The target is a bacterial UDP-N-acetylglucosamine:LPS N-acetylglucosamine transferase, or possibly one domain of it.

Target sequence: MKKDIKICLVGSSGGHLTHLYLLKDFWEEYDRFWVTFDKDDANSVLEYEKKYYCYFPTNRNIKNLFKNTMLAIKVLKKEKPDLIISSGAAVAVPFFYIGKLFGAKTVYLEVFDRIDSPTLTGKLVKPVTDKFLVQWEELEKIYKNSKNIGGIF

Starting minibinder sequence: QPSKEEVLRIFERRLKRRKYNPEKLSFPEALSPGPKSEEELEEFLRRMREMVEVSSKSVKELMDEVLREIGL

A model of the two together, with the target as the first chain:
């Protein structure tokens, strides 16, 4: 019954993308597309995946925030995913907020790199995240109502 | 200072058990807070081993559970 959902996987390249890729045993069963950076590591890992390229750098870049927000509107309106999953970084913010406006469910996976402190992206998306996943017990106390799924590495 | 090489070896072993090619994936190279001594490194490694033993569910089982919890 759940085969019909479409999943949007949003992540910058590098470690953030790795976090999402390690969910492969889950997402490989679903219709899906990716939003990531046009970089060699992402293109290699996602060679046979449907993908859209977002604008980088994303840190402290208001111009690229605007461009990625416009991209989120365009892509999410076209694709109409039921679920958006991200591990960051900042590119997750426009996709989550616009995705909620379009009625998508949102799942955020806080990175393994943070043992006991939140990320800025995590804090910014928390209000619009339907299920917030953490990998360390310390983060359960920081992100209220989060789910500890243990280490994905 | 704890060895970056030791942490990466643990990640590589765990990925190989999951049948992923570790050469294609980017690992966490910095932790916050990272271990600052041999004692902290040993404790970190112990916690990583315990994480594996506590988390008996597969990624698929965990994410299927998440989908049910959010109504999908």
């Amino acid at each position: 019954m759940k085969k019909d959902i479409k999943i949007c996987l949003v992540g910058s390249s590098g470690g953030h993308l790795t976090h999402l890729y390690l969910l492969k045993d889950f997402w490989e069963e679903y219709d899906r597309f990716w939003v990531t950076f046009d970089k060699d590591d992402a293109n290699s890992v996602l060679e046979y995946e449907k993908k859209y390229y977002c604008y980088f750098p994303t840190n402290r870049n208001i111009k690229n925030l605007f461009k990625n927000t416009m991209l989120a509107i365009k892509v999410l309106k076209k694709e109409k995913p039921d679920l958006i999953i991200s591990s960051g970084a900042a590119v997750a913010v426009p996709f989550f907020y616009i995705g909620k406006l379009f009625g998508a469910k949102t799942v955020y996976l806080e990175v393994f790199d943070r043992i006991d402190s939140p990320t800025l992206t995590g804090k910014l998306v928390k209000p619009v995240t339907d299920k917030f996943l953490v990998q360390w017990e310390e983060l359960e106390k920081i992100y209220k109502n989060s789910k500890n799924i243990g280490g994905i590495f | 200072q704890p060895s970056k090489e030791e942490v990466l070896r643990i990640f590589e072993r765990r990925l190989k058990r999951r049948k992923y090619n570790p050469e294609k994936l980017s690992f966490p190279e910095a932790l916050s807070p990272g271990p600052k001594s041999e004692e902290e490194l040993e404790e970190f490694l112990r916690r990583m081993r315990e994480m594996v033993e506590v988390s008996s569910k597969s990624v698929k089982e965990l994410m299927d559970e998440v989908l049910r919890e959010i109504g999908l």

All structures and binding effects described here are computed predictions, not laboratory measurements.

## Variant 1

Two binder loop residues change: Gly34 to Gln and Met51 to Lys. Gly34 has no steady contact, while Met51 rests on the target's Trp136. Predicted affinity rises, and this becomes the working design. In a shifted pose, Lys51 still lies against Trp136 and adds hydrogen bonds to the target's backbone at Gln135 and Gly150. Gln34 makes no lasting contact, so the likelier contributor is lysine, with its greasy stem and polar tip.

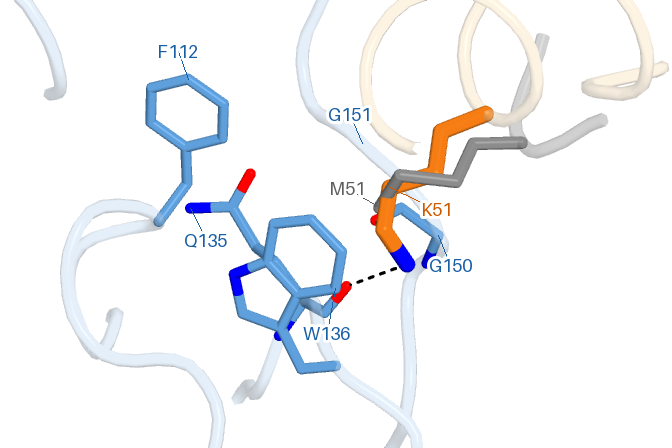
Met51 to Lys, with the old side chain gray, the new one orange, and the target's Phe112, Gln135, Trp136, Gly150 and Gly151 blue. Throughout, dashed lines are the polar contacts of just the one model drawn; the discussion ignores those that don't recur across predictions.

## Variant 2

The mutation is Asp64 to Glu, in helix 4, where aspartate grazes the target's Phe26 and Tyr30. Predicted affinity is essentially unchanged, and the working design stands. The longer glutamate packs on Phe26 but approaches the target's negative Glu29, so the effects may cancel.

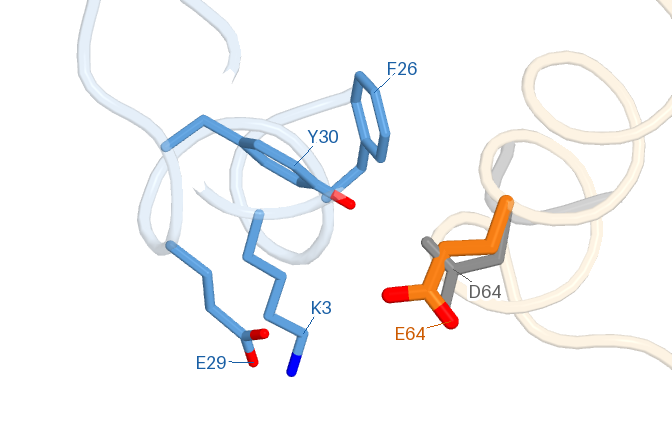
Asp64 to Glu beside the target's Phe26, Glu29 and Tyr30.

## Variant 3

This variant combines Arg14 to Met, Ser32 to Thr, Phe44 to Pro and Arg47 to Asn. Arg14 brushes the target's Gly15, and Ser32 forms backbone hydrogen bonds with its Asp113 and Ile115. In helix 3, Phe44 packs on the target's Phe112, Ile115 and Trp136, while Arg47 touches Trp136 and pairs with its Glu138.

The variant is predicted to bind more weakly and is dropped. The pose moves, and although Met14 reaches the target's Phe112, the other three new residues make only glancing contact. Lost packing, lost polar bonds and a helix-disrupting proline could all contribute.

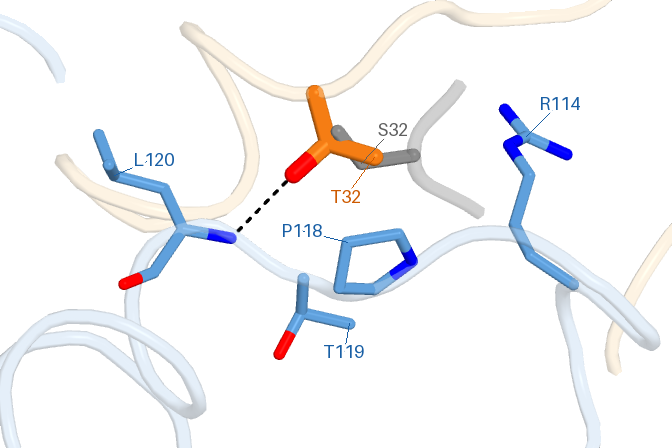
Ser32 to Thr near the target's Arg114, Pro118, Thr119 and Leu120, with the old binder superimposed on the new pose.

## Variant 4

Lys4 to Arg, in helix 1, accompanies Phe44 to Gly. Lys4 lies on the target's Phe153, and Phe44 on its Phe112, Ile115 and Trp136. Predicted affinity falls, so the pair is set aside. In the altered pose, Arg4 adds a hydrogen bond to the backbone of Phe153, but Gly44 holds no contact. Removing that side chain probably costs both packing and helix stability.

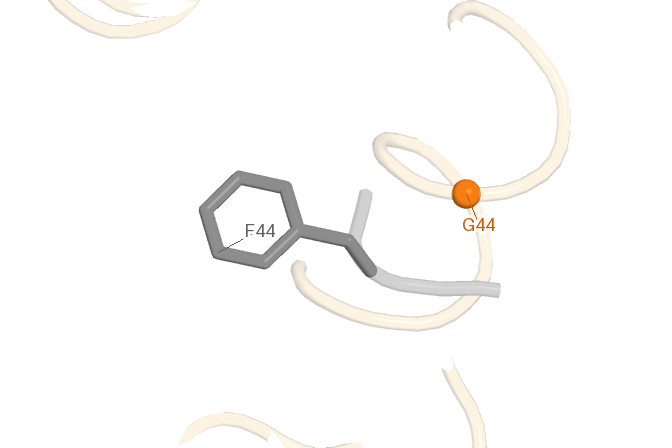
Phe44 to Gly after superposition, with no target residue near enough to draw.

## Variant 5

Lys4 to Arg and Asp64 to Glu return, with Phe44 to Lys and Ser56 to Ala. Ser56 has no steady partner; the other three touch the target's Phe153 (Lys4), Phe26 and Tyr30 (Asp64, lightly), and Phe112, Ile115 and Trp136 (Phe44). The variant is predicted to bind more tightly, and all four mutations enter the working design.

The pose shifts. Lys44 packs on the target's Ile115 and forms a salt bridge with its Asp116, while the binder's Arg14 and Arg18 engage the target's Asp113. Arg4 and Glu64 behave as before, and Ala56 stays clear. No mutation is isolated, but position 44 apparently can do without a ring if a long side chain finds another partner.

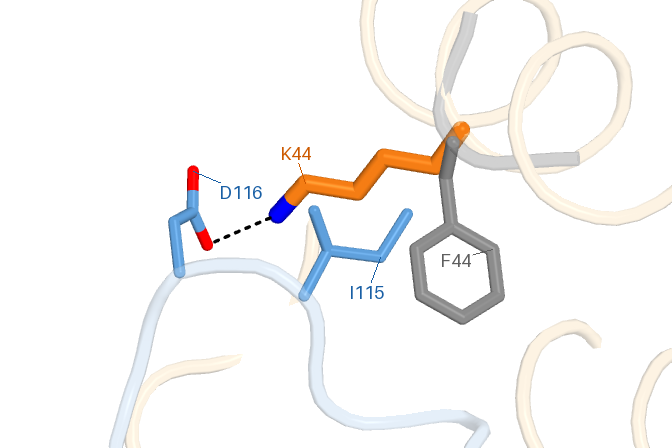
Phe44 to Lys, superimposed, beside the target's Ile115 and Asp116.

## Variant 6

The mutations are Arg18 to Ala and Val59 to Ile. Arg18 binds the target's Asp113 through a salt bridge and a backbone hydrogen bond, and leans on its like-charged Arg114. Val59 contacts the target's Leu23 and Ile152. Weaker binding is predicted, and neither is kept. Ile59 retains the same partners whereas Ala18 has none, which points to the missing arginine.

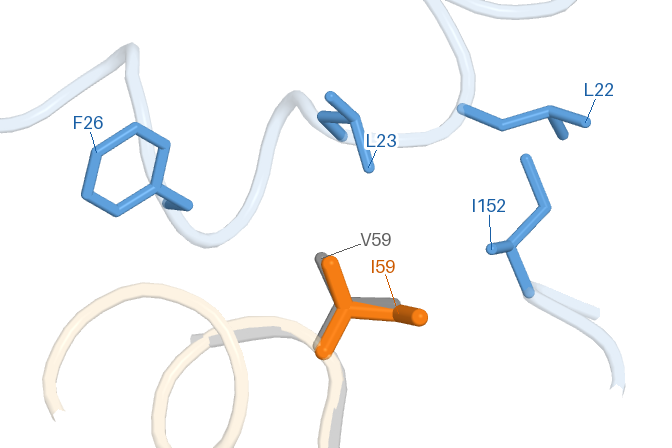
Val59 to Ile among the target's Leu22, Leu23, Phe26 and Ile152.

## Variant 7

Leu15 to Ala is paired with Leu67 to Met. Leu15 skims the target's Asp113, and Leu67 sits against its Phe26, Tyr30 and Leu83. Predicted affinity falls, and both leucines stay. Ala15 still skims Asp113, and Met67 even adds the target's Ile5, so the contacts do not explain the loss.

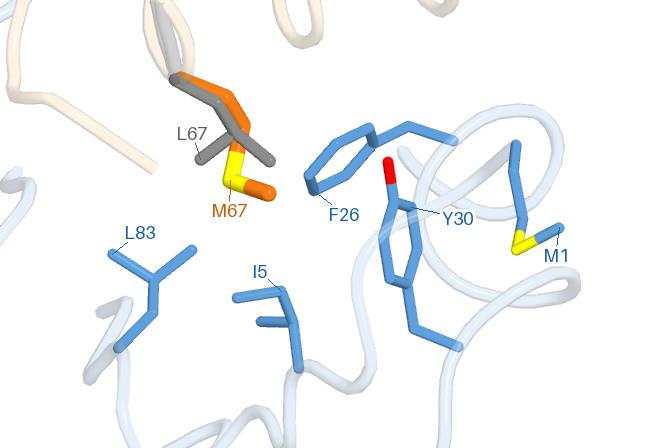
Leu67 to Met near the target's Ile5, Phe26, Tyr30 and Leu83.

## Variant 8

Val52 to Pro changes a loop residue that packs on the target's Phe112 and Phe153. Tighter binding is predicted, and the working design adopts it. Pro52 only brushes Phe153, but the binder's Leu8 now packs on both rings and its Glu29 pairs with the target's Arg114. Proline may help indirectly, by stiffening the loop and reseating nearby helices.

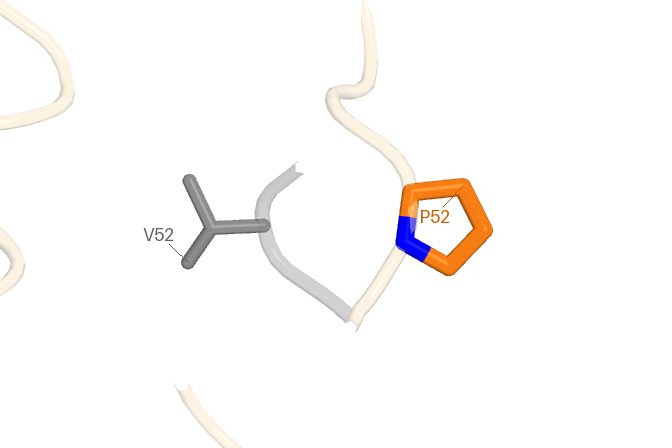
Val52 to Pro after superposition, with no target residue within drawing range.

## Variant 9

Leu31 to Tyr enlarges a helix 2 residue resting on the target's Leu120. Predicted affinity falls, and leucine is retained. Tyr31 touches the target's Leu120 and Lys123, but the binder's Phe27 leaves the target's Asn59, and its Glu29 and Pro33 lose their bonds to the target's Arg114. The bulky ring may displace this stretch.

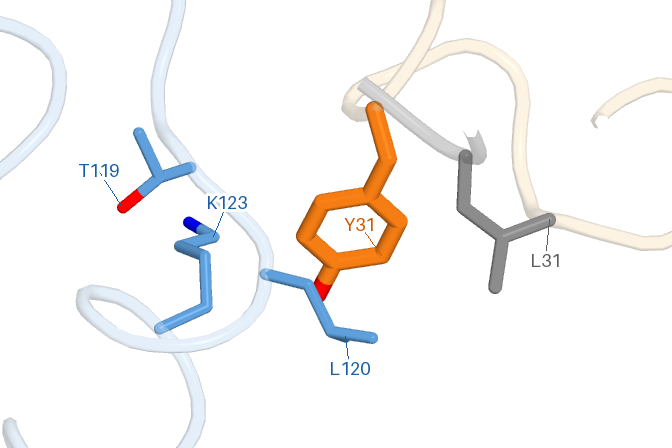
Leu31 to Tyr, superimposed, beside the target's Thr119, Leu120 and Lys123.

## Variant 10

Pro28 to Ala comes with Ser58 to Thr. Pro28 packs on the target's Leu120, and Ser58 has no regular partner. Predicted affinity holds level, and neither is adopted. Ala28 keeps the Leu120 contact and Thr58 gains none, which may explain the similarity.

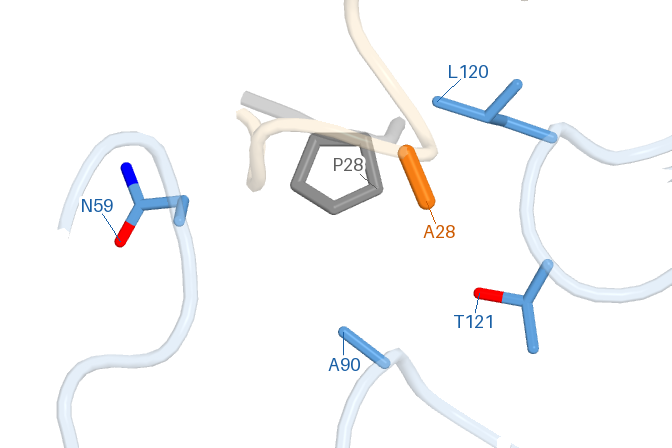
Pro28 to Ala near the target's Asn59, Ala90, Leu120 and Thr121.

## Variant 11

Leu31 to Tyr is combined with Glu53 to Gly. Leu31 lies on the target's Leu120, and Glu53, in a loop, grazes its Phe153. The variant is predicted to bind more weakly and is discarded. Tyr31 keeps its partner and Gly53 remains peripheral, but the binder's Phe27 and Glu29 again lose their hold on the target's Asn59 and Arg114. Tyrosine alone could account for this.

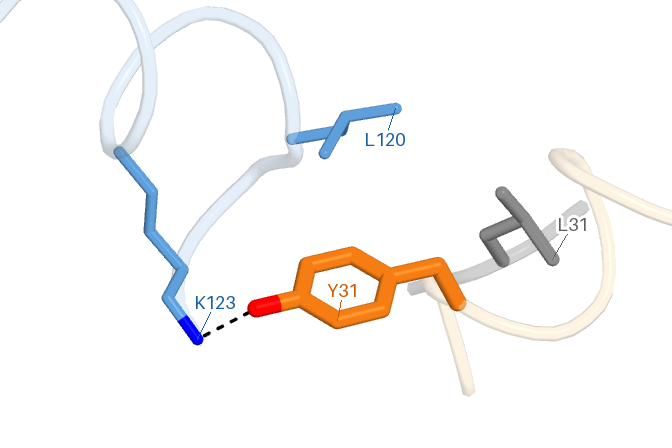
Leu31 to Tyr beside the target's Leu120 and Lys123.

## Variant 12

Pro28 to Ala now stands alone, at the contact with the target's Leu120. Predicted affinity barely moves, and proline stays. Alanine preserves the packing. The binder's Glu29 loses its salt bridge to the target's Arg114, suggesting that this bridge is dispensable and cannot by itself explain the tyrosine results.

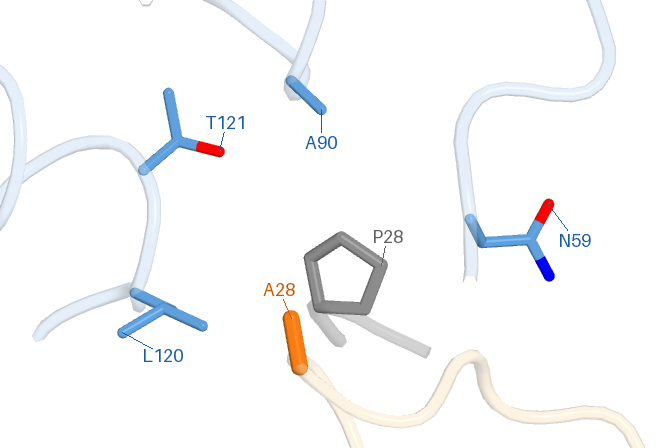
Pro28 to Ala with the target's Asn59, Ala90, Leu120 and Thr121.

## Variant 13

Lys24 to Glu, at a loop position without steady contacts, joins Leu31 to Tyr, beside the target's Leu120. Predicted affinity falls, leaving the working design in place. Glu24 hydrogen-bonds to the target's His16 and Asn59, but Tyr31 leaves Leu120 and merely grazes the target's Arg114. The new bonds apparently cannot offset a poorly fitting ring.

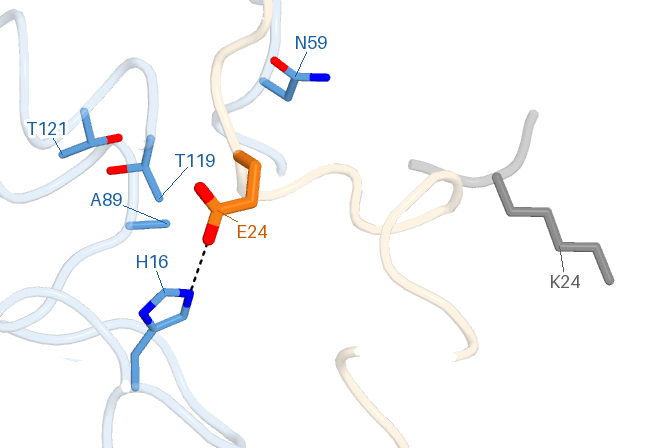
Lys24 to Glu, superimposed, near the target's His16, Asn59, Ala89, Thr119 and Thr121.

## Variant 14

The mutations are Asn21 to Asp, Pro28 to Asp, Glu29 to Asp and Val54 to Pro. Asn21 has no steady contact; Pro28 touches the target's Leu120, Glu29 pairs with its Arg114, and Val54 packs on its Gly151 and bonds to its Phe153 backbone. Predicted affinity is about the same, and none is carried forward.

Asp21 stays free, Asp28 hydrogen-bonds to the target's Arg114 and Thr121, and Asp29 keeps the salt bridge. Pro54 packs on the target's Ile152 and Phe153 but, lacking an amide hydrogen, gives up the backbone bond. Gains and losses seem to balance.

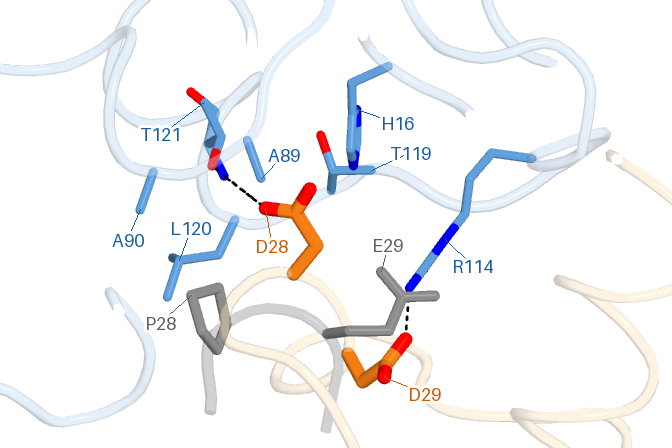
Pro28 to Asp and Glu29 to Asp near the target's Arg114, Thr119, Leu120 and Thr121.

## Variant 15

Glu65 to Asp shortens a helix 4 residue paired with the target's Lys147. No real change in affinity is predicted, and glutamate remains. Asp65 loses the salt bridge, which may matter little because the binder's Glu69 also pairs with that lysine.

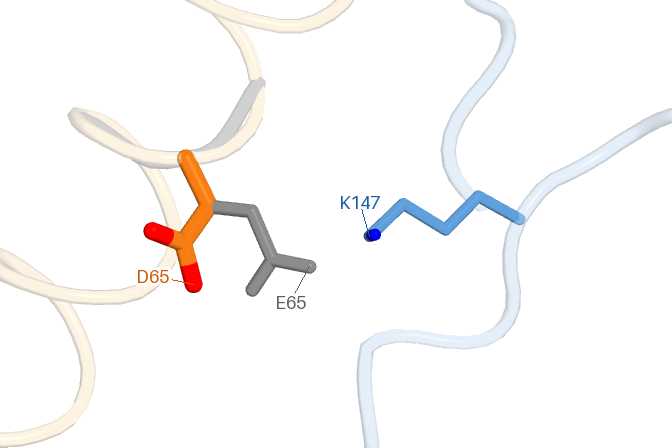
Glu65 to Asp beside the target's Lys147.

## Variant 16

Arg14 to His accompanies Met48 to Pro. Arg14 packs on the target's Gly15 and forms a salt bridge with its Asp113; Met48, in helix 3, contacts its Phe112, Asp113 and Trp136. The variant is predicted to bind far more weakly and is rejected. The pose shifts, His14 makes only faint contacts, and Pro48 makes no steady ones. Both anchors on Asp113 disappear and proline may distort the helix, but the effects cannot be separated.

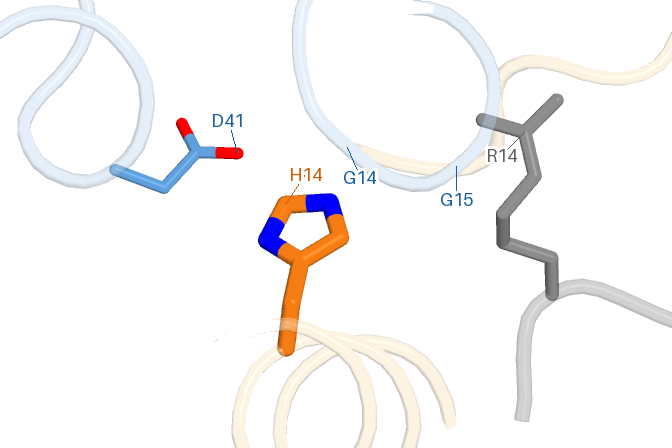
Arg14 to His, superimposed, near the target's Gly14, Gly15 and Asp41.

## Variant 17

This variant carries Gln1 to Arg, Leu8 to Ala, Glu64 to Asp and Leu72 to Phe. Gln1 has no steady partner; Leu8 packs on the target's Phe112 and Phe153, Glu64 on its Phe26, and Leu72 on its Asp82, Leu83 and Lys105. Predicted affinity falls sharply, and the mutations are discarded.

Arg1, Ala8 and Asp64 make only slight contact, while Phe72 keeps its partners and adds the target's Ile5. Since the exchange at position 64 was neutral earlier, lost packing at position 8 is a plausible cause, though an unproven one.

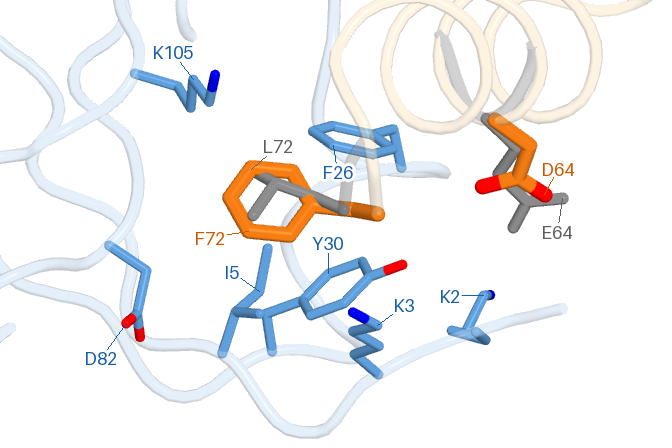
Leu72 to Phe and Glu64 to Asp near the target's Ile5, Phe26, Tyr30, Asp82 and Lys105.

## What the predictions favor

The best design is variant 8, which is predicted to bind far more tightly than the start, with a confidently modelled interface. It carries Lys4 to Arg, Gly34 to Gln, Phe44 to Lys, Met51 to Lys, Val52 to Pro, Ser56 to Ala and Asp64 to Glu.

Final sequence: QPSREEVLRIFERRLKRRKYNPEKLSFPEALSPQPKSEEELEEKLRRMREKPEVSAKSVKELMEEVLREIGL

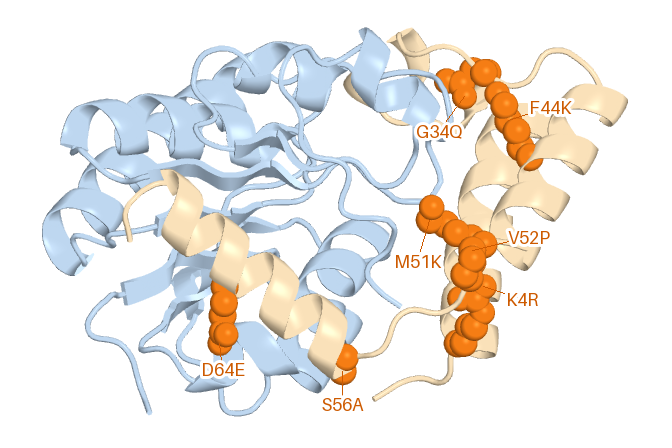
The final complex, with the target pale blue, the binder pale orange and the changed side chains as orange spheres.

The predictions favor hydrophobic binder residues at positions 8, 11 and 48 against the target's Phe112, flanked by its Phe153 and Trp136. Around them, long positive side chains suit the target's acidic groups and exposed backbone: the binder's Arg14 and Arg18 meet Asp113, Lys44 meets Asp116, Arg47 meets Glu138, and Arg4 and Lys51 bond to the main chain. Proline suits the binder's loop at position 52.

The binder's Val59, Met63, Val66 and Leu67 cover a second hydrophobic surface, including the target's Leu23, Phe26 and Leu133, though most of this face was never varied. Binder positions 28, 64 and 65 tolerate the changes tried. The predictions disfavor tyrosine at binder position 31 and, on evidence from combined mutations, alanine at 8 or 18, glycine at 44, and proline within helix 3.